A lone tyrosine is the only aromatic residue at the binding site on KhpA, a bacterial RNA-binding protein. It sits on a helical surface where leucines, isoleucines and a methionine mix with several arginines. The binder is a helical minibinder of 85 residues, and each trial makes one substitution in the current lead, beginning with the starting design. Nothing here is measured: structures and outcomes alike come from computer prediction.

Target: MQRRDGQRPPQRPPRRERPPIDPDLAMNRLATLVRYIAGQLVDDPDAIQVRARRRGRAVILRLSVPHDQLGKVIGREGKIARAIRTMLGIAAVRQGVHASLTIDDQIDAQPTATS

Starting binder: GEEEELREKIKEIPVLLARIAKKNGLDKKRRKYFEKPVEKFVESLENASPEEYEEAFYNFVKKVLPFLSKKAREKLLEVLFEEEQ

The predicted pose of the binder on its target:
Amino acid sequence: MQRRDGQRPPQRPPRRERPPIDPDLAMNRLATLVRYIAGQLVDDPDAIQVRARRRGRAVILRLSVPHDQLGKVIGREGKIARAIRTMLGIAAVRQGVHASLTIDDQIDAQPTATS
Amino acid sequence: GEEEELREKIKEIPVLLARIAKKNGLDKKRRKYFEKPVEKFVESLENASPEEYEEAFYNFVKKVLPFLSKKAREKLLEVLFEEEQ
């Protein structure tokens, strides 16, 4: 009876062994990256919202900024938004996940009177 | 194809990081230390394979991290270089 496993010994230790990335950790890291980047583009970093959810290896991020700040995140001809998405994509590959980013101005700015 | 599209998209990242660096106080004395890595990054992409795009990007980010805040440097290192900080 033969068991299949990865018992090949390395000739020397690799610079590191990396356990599989927890997709929830990857999601949180990617959300933090987006929050930092957007925070550096807008006037008030505390006014933005980043929401994240995950479906398997797909990380879905939503960046919401105040309406009057949207242009700063989008940029002329959308160049800033594209750069953010490109950097996010590179980071997502490193984290072993796929990422998408929606940018809007649907800030939840009020406590609701109902619960 | 898609690889050439990624190469063109990656060239927009320096624009983003320059915006952030200027917001973080990039001054005239330090500008060349930001602009030179940008030039090398763009040049390295001209004949790079897709595998080399990521390497060029990581090298570029490492070179320009000092122009970002210390917190930004920590977060980018955590995400792009897998937490070795």

Problem: What happens on changing glutamate 78 to threonine, in the binder's fourth helix?

Solution: The predicted effect is strongly negative. Glu78 only grazes the target's Arg29, yet with threonine the binder has no reliable placement. Losing a negative charge near that arginine may matter.

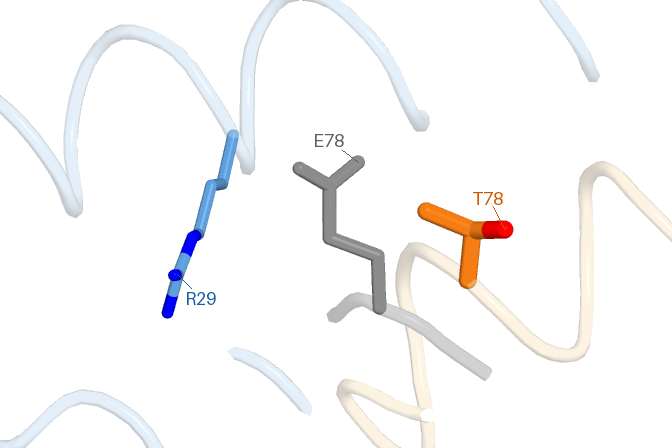
Glutamate 78 to threonine beside target Arg29, with the old side chain gray, the new one orange and the target's residues blue. Throughout, dashed lines are the polar contacts of just the one model drawn; only those that persist from model to model count as bonds in the text.

Problem: What about its neighbor, valine 79 to alanine?

Solution: This is predicted to weaken binding greatly. Val79 rests against the target's Arg29 and Leu33, and its backbone hydrogen-bonds to target Gln95. Alanine leaves the complex uncertain, perhaps because one methyl group cannot fill the space.

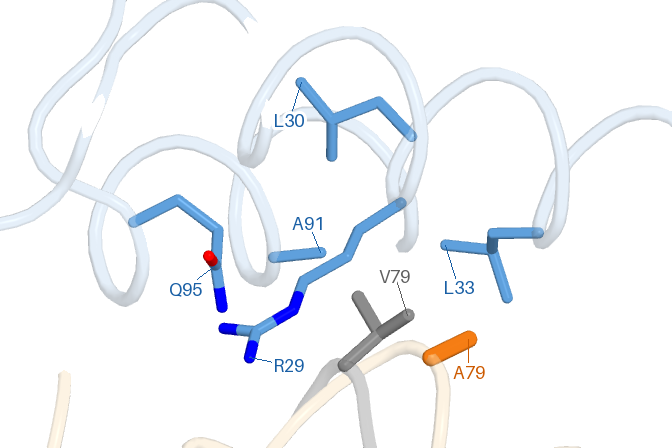
Valine 79 to alanine, with target Arg29, Leu33 and Gln95.

Problem: How does isoleucine 20 to glutamate fare in the first helix?

Solution: It is computed to be highly unfavorable. Ile20 lies against the target's Gln40, while the variant finds no dependable binding mode. Partly burying a charge is a likely cost.

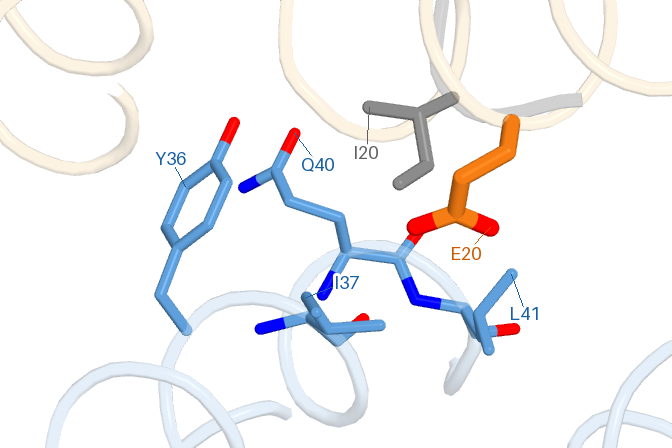
Isoleucine 20 to glutamate, overlaid on the earlier pose, with target Tyr36, Ile37, Gln40 and Leu41.

Problem: What comes of changing leucine 76 to tryptophan in the fourth helix?

Solution: The substitution is predicted to diminish binding sharply. Leu76 meets the target's Leu33 in a nonpolar pairing. No clear complex emerges with tryptophan, whose double ring is probably too bulky here.

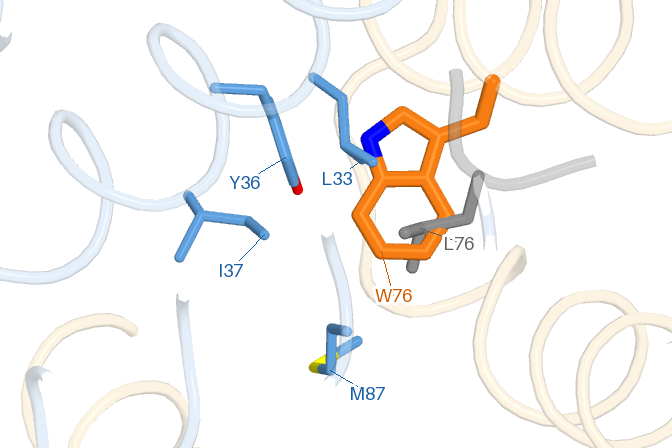
Leucine 76 to tryptophan, with target Leu33, Tyr36, Ile37 and Met87.

Problem: Back in the first helix, what does leucine 17 to glutamate do?

Solution: Its predicted effect is very negative. Leu17 touches the target's Met87, whose oily side chain offers a carboxylate little in exchange for lost water. That may be why the variant's position is unresolved.

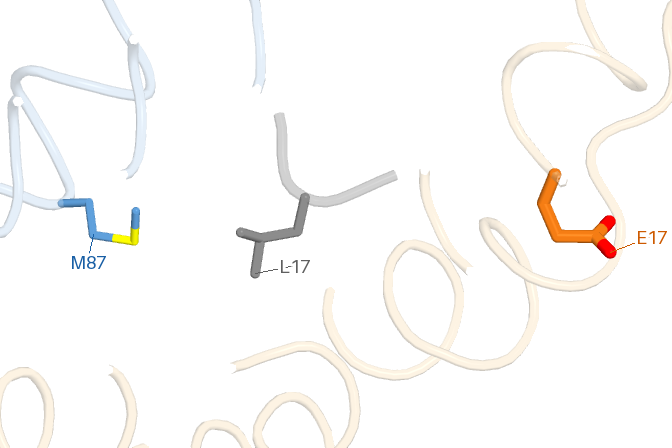
Leucine 17 to glutamate, overlaid on the earlier pose, with target Met87.

Problem: How does valine 79 to phenylalanine compare with the current lead?

Solution: It is computed to be very unfavorable. Valine's fit against target Arg29 and Leu33 gives way to an uncertain arrangement. Since both alanine and phenylalanine fare poorly, this spot seems to need something near valine's size.

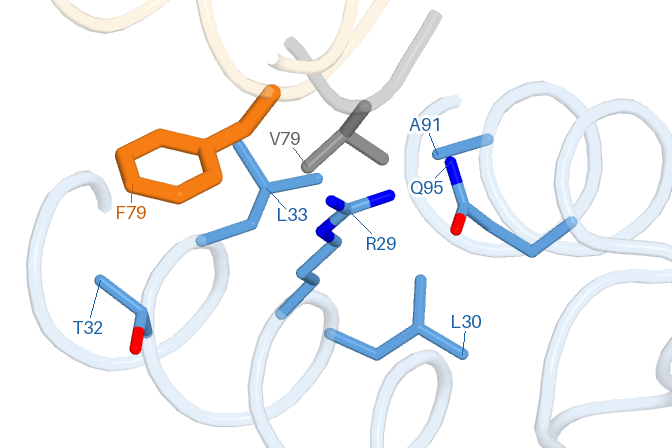
Valine 79 to phenylalanine, with target Arg29, Leu33, Ala91 and Gln95.

Problem: In the third helix, what follows from tyrosine 58 to valine?

Solution: This is predicted to weaken binding substantially. Tyr58 lies against the target's Ile90 and Arg94, whereas valine only brushes Arg94. The shorter side chain apparently lacks the reach to cover both.

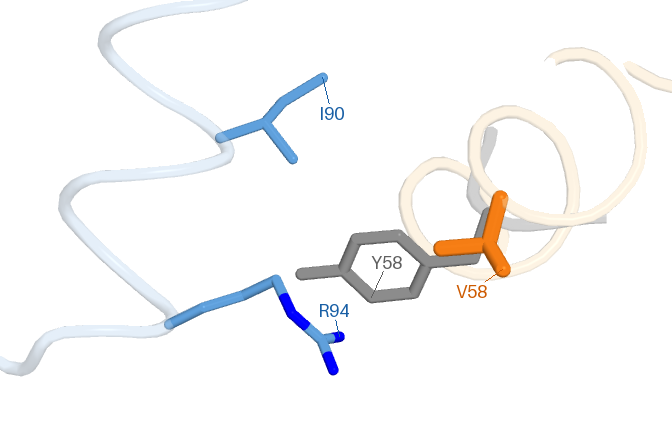
Tyrosine 58 to valine, with target Ile90 and Arg94.

Problem: What if the fourth helix takes glutamate 78 to tyrosine?

Solution: The predicted effect is large and negative. Glutamate's faint contact with target Arg29 has no trustworthy counterpart in the variant. Tyrosine and threonine differ in shape but are both neutral, which suggests that the charge is useful.

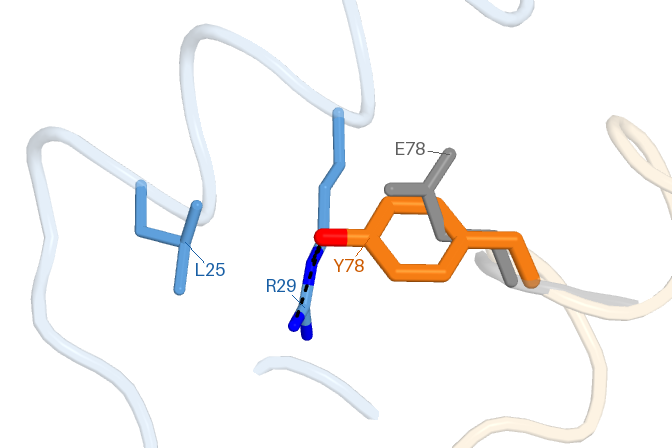
Glutamate 78 to tyrosine, with target Leu25 and Arg29.

Problem: How does glutamate 83 to aspartate play out in the binder's tail?

Solution: It is predicted to diminish binding markedly. A glancing contact with target Arg29 becomes one with target Arg15, and elsewhere the binder's Ile10 loses the target's Ile90. These shifts do not readily explain so large an effect.

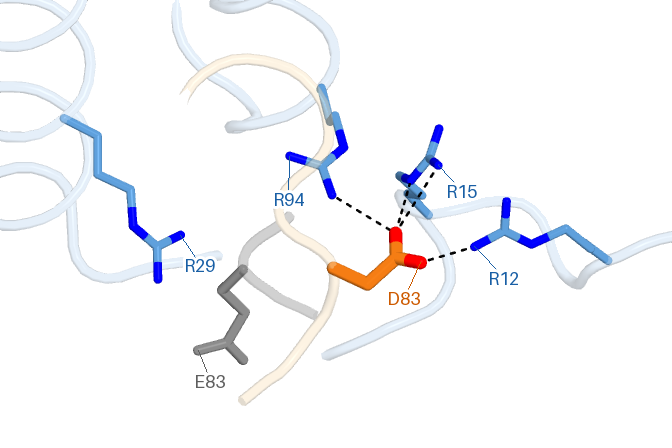
Glutamate 83 to aspartate, with target Arg12, Arg15, Arg29 and Arg94.

Problem: At the end of the fourth helix, what does leucine 80 to valine bring?

Solution: The change is computed to be strongly unfavorable. Leu80 sits against the target's Ala91 and makes a backbone hydrogen bond to target Arg94. Valine yields no convincing complex, possibly because it is too short to reach that surface.

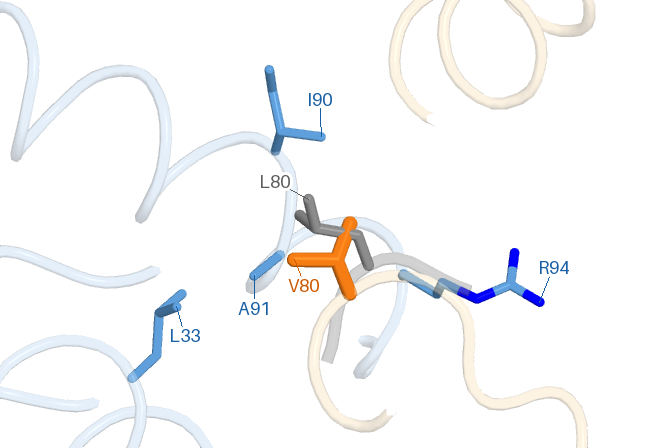
Leucine 80 to valine, with target Leu33, Ile90, Ala91 and Arg94.

Problem: In the same helix, what about lysine 75 to valine?

Solution: This is predicted to boost binding, and the variant becomes the current lead. Lysine contacts the target's Thr32, while valine contacts Thr32, Leu33 and Tyr36, a largely nonpolar patch that plausibly prefers a compact, uncharged partner. The binder's Glu78 also gains a salt bridge to target Arg29, and its Val79 reaches target Ala91.

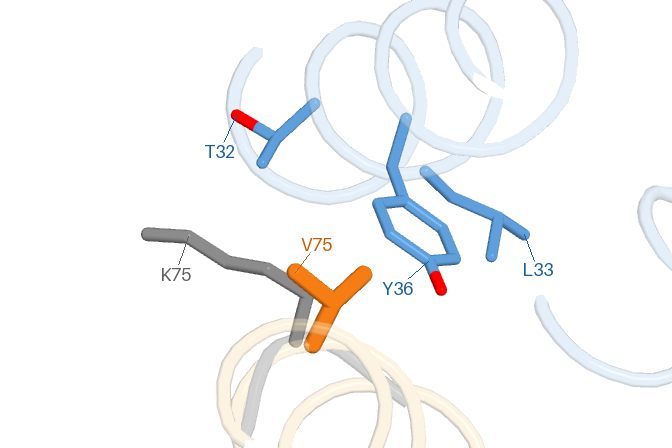
Lysine 75 to valine, with target Thr32, Leu33 and Tyr36.

Problem: One helical turn earlier, what does lysine 71 to arginine do?

Solution: The predicted effect is about neutral, so lysine stays. Both long, positive side chains lean on the target's Tyr36, and they seem to do the same job.

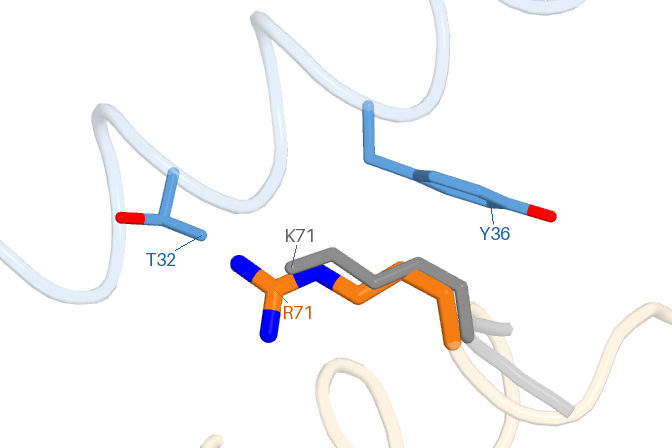
Lysine 71 to arginine, with target Thr32 and Tyr36.

Problem: How does the current lead respond to leucine 80 to phenylalanine?

Solution: The substitution is predicted to strengthen binding and is carried forward. By now Leu80 touches the target's Ile90 and Ala91. Phenylalanine keeps both, along with the backbone bond to target Arg94, and adds Leu33 and Met87, apparently filling the target's hydrophobic hollow more completely. The binder's Leu76 also gains target Met87, although its Asn24 loses a hydrogen bond to target Gln40.

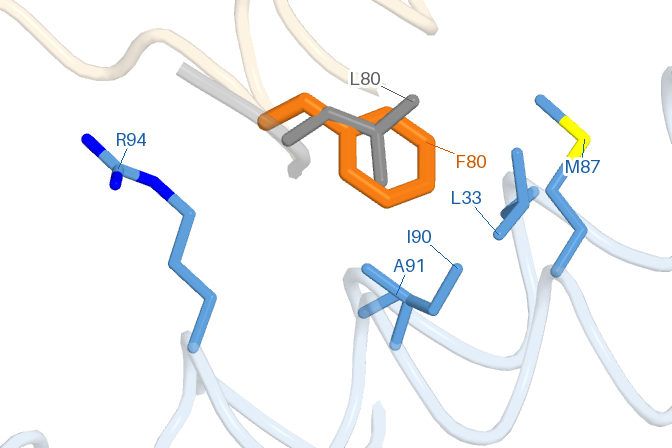
Leucine 80 to phenylalanine, with target Leu33, Met87, Ile90, Ala91 and Arg94.

Problem: Next door in the tail, what comes of phenylalanine 81 to histidine?

Solution: It is computed to be unfavorable. Phe81 skims the target's Arg94, and histidine holds no lasting contact. Binder Tyr58 and Phe80 lose target Ile90 and Leu33 respectively, which may outweigh a restored bond from binder Asn24 to target Gln40 and new packing of Phe80 against target Arg94.

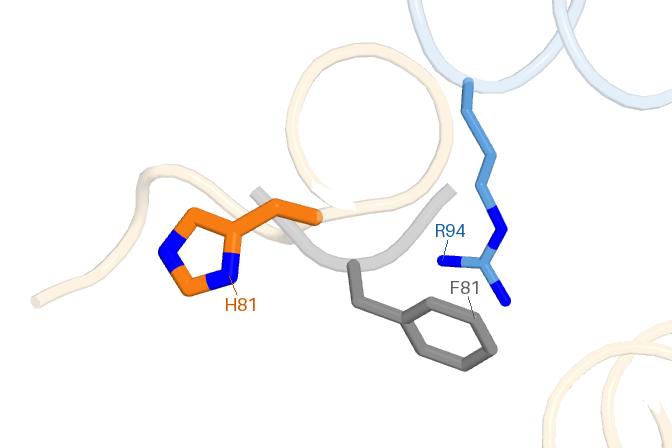
Phenylalanine 81 to histidine, with target Arg94.

Problem: What does isoleucine 13 to phenylalanine do in the first helix?

Solution: This trial's predicted effect is strongly negative. Ile13 nestles against the target's Thr86 and Met87, but the variant cannot be placed with confidence. The ring may crowd an already close fit.

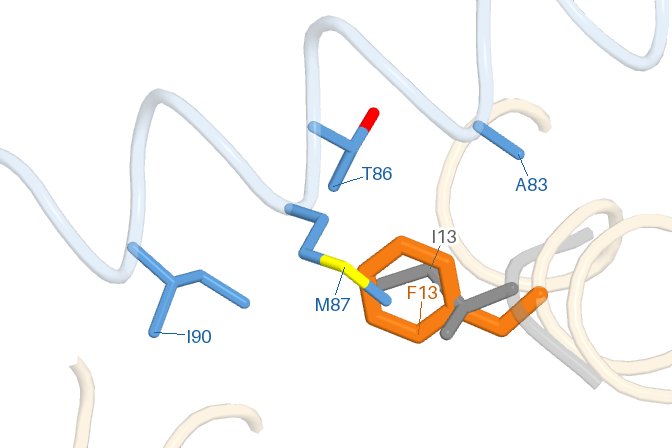
Isoleucine 13 to phenylalanine, with target Ala83, Thr86, Met87 and Ile90.

Problem: And phenylalanine 80 to alanine, in the fourth helix?

Solution: Alanine is predicted to weaken binding drastically. The ring spans the target's Leu33, Met87, Ile90 and Ala91, and without it the complex is poorly defined. Together with the valine and leucine results, this points to a need for hydrophobic bulk.

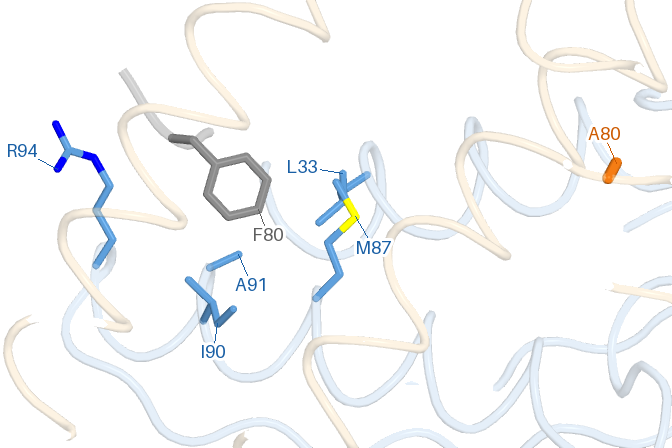
Phenylalanine 80 to alanine, overlaid on the earlier pose, with target Leu33, Met87, Ile90 and Ala91.

Problem: What happens with glutamate 82 to proline in the tail?

Solution: The predicted effect is positive, and proline joins the current lead. Glutamate only brushes the target's Arg29 and Arg94, whereas proline settles against its Ile21 and Arg94, perhaps by stiffening the tail and offering a nonpolar ring. Binder Lys23 and Asn24 gain contacts with target Gln40, and binder Tyr58 with Arg94. In exchange, binder Glu12 loses its packing against target Arg82, and binder Phe57 and Leu76 lose target Met87.

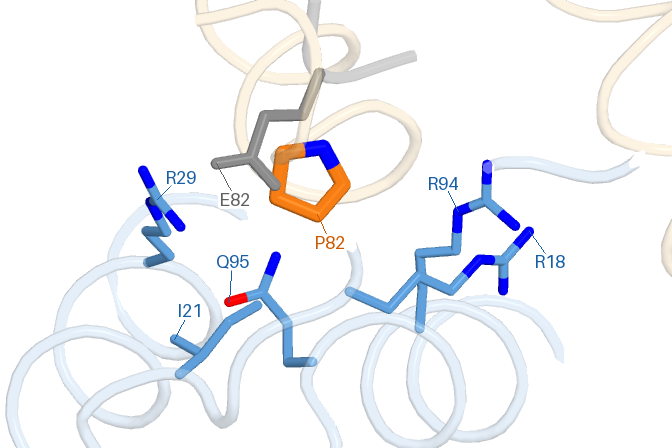
Glutamate 82 to proline, with target Ile21, Arg29 and Arg94.

Problem: How does asparagine 24 to arginine fare in the first helix?

Solution: It is computed to be highly unfavorable. Arginine keeps the hydrogen bond to the target's Gln40 and also presses against it, but other contacts shift. Binder Lys9, Leu17 and Ile20 lose target Arg82, Met87 and Ile37 respectively, while binder Glu12 gains target Arg82 and binder Ile20 and Lys23 gain target Leu41. The longer side chain may nudge the helix out of its seat.

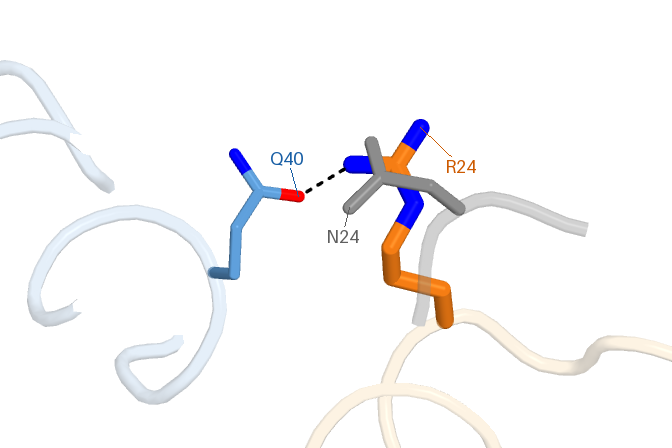
Asparagine 24 to arginine, with the old binder overlaid on the new pose, beside target Gln40.

Problem: What about glutamate 8 to arginine, earlier in that helix?

Solution: This is predicted to diminish binding greatly. Neither side chain stays in touch with the target, so contacts do not explain the result. Reversing a charge near an arginine-rich protein is one possible cause.

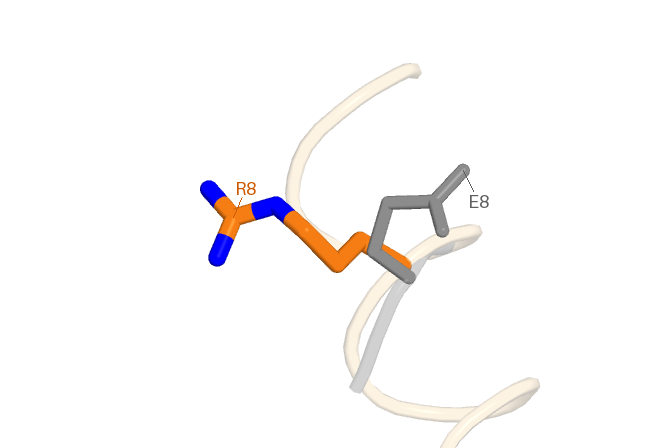
Glutamate 8 to arginine, with no target residue close enough to draw.

The best design carries lysine 75 to valine, leucine 80 to phenylalanine and glutamate 82 to proline. It is computed to be far more favorable than the start, with a confidently predicted interface.

Final binder: GEEEELREKIKEIPVLLARIAKKNGLDKKRRKYFEKPVEKFVESLENASPEEYEEAFYNFVKKVLPFLSKKAREVLLEVFFPEEQ

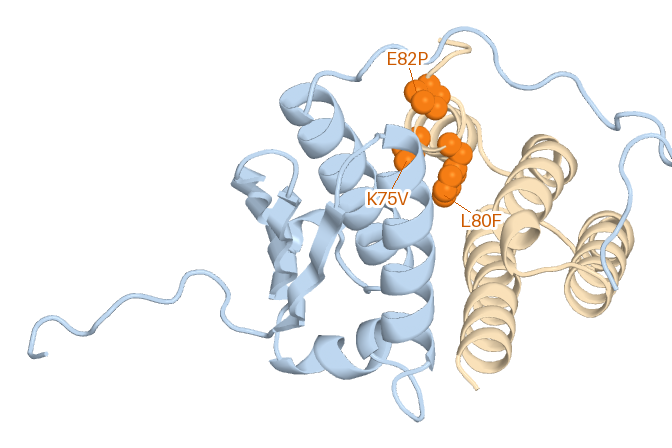
The final complex, with the target pale blue, the binder pale orange and side chains that differ from the start as orange spheres.

The predictions favor a binder that covers KhpA's hydrophobic surface, around Leu33, Tyr36, Met87 and Ile90, with carefully sized side chains. In the binder's first helix, that means aliphatic Ile13, Leu17 and Ile20, alongside the well-packed but untested Leu16. The fourth helix does best with compact valines at 75 and 79, leucine at 76 and a large ring at 80. Around this core, the predictions favor the binder's long-reaching Tyr58, its Asn24 bonded to target Gln40, its acidic Glu78 near target Arg29, and Phe81, Pro82 and Glu83 in its tail.

They disfavor glutamate at binder positions 17 and 20, aromatic rings at 13, 76 and 79, smaller side chains at 58, 79, 80 and 83, and arginine at 8 or 24. Size appears to need matching position by position: phenylalanine is predicted to strengthen binding at 80 and to weaken it greatly just one residue earlier.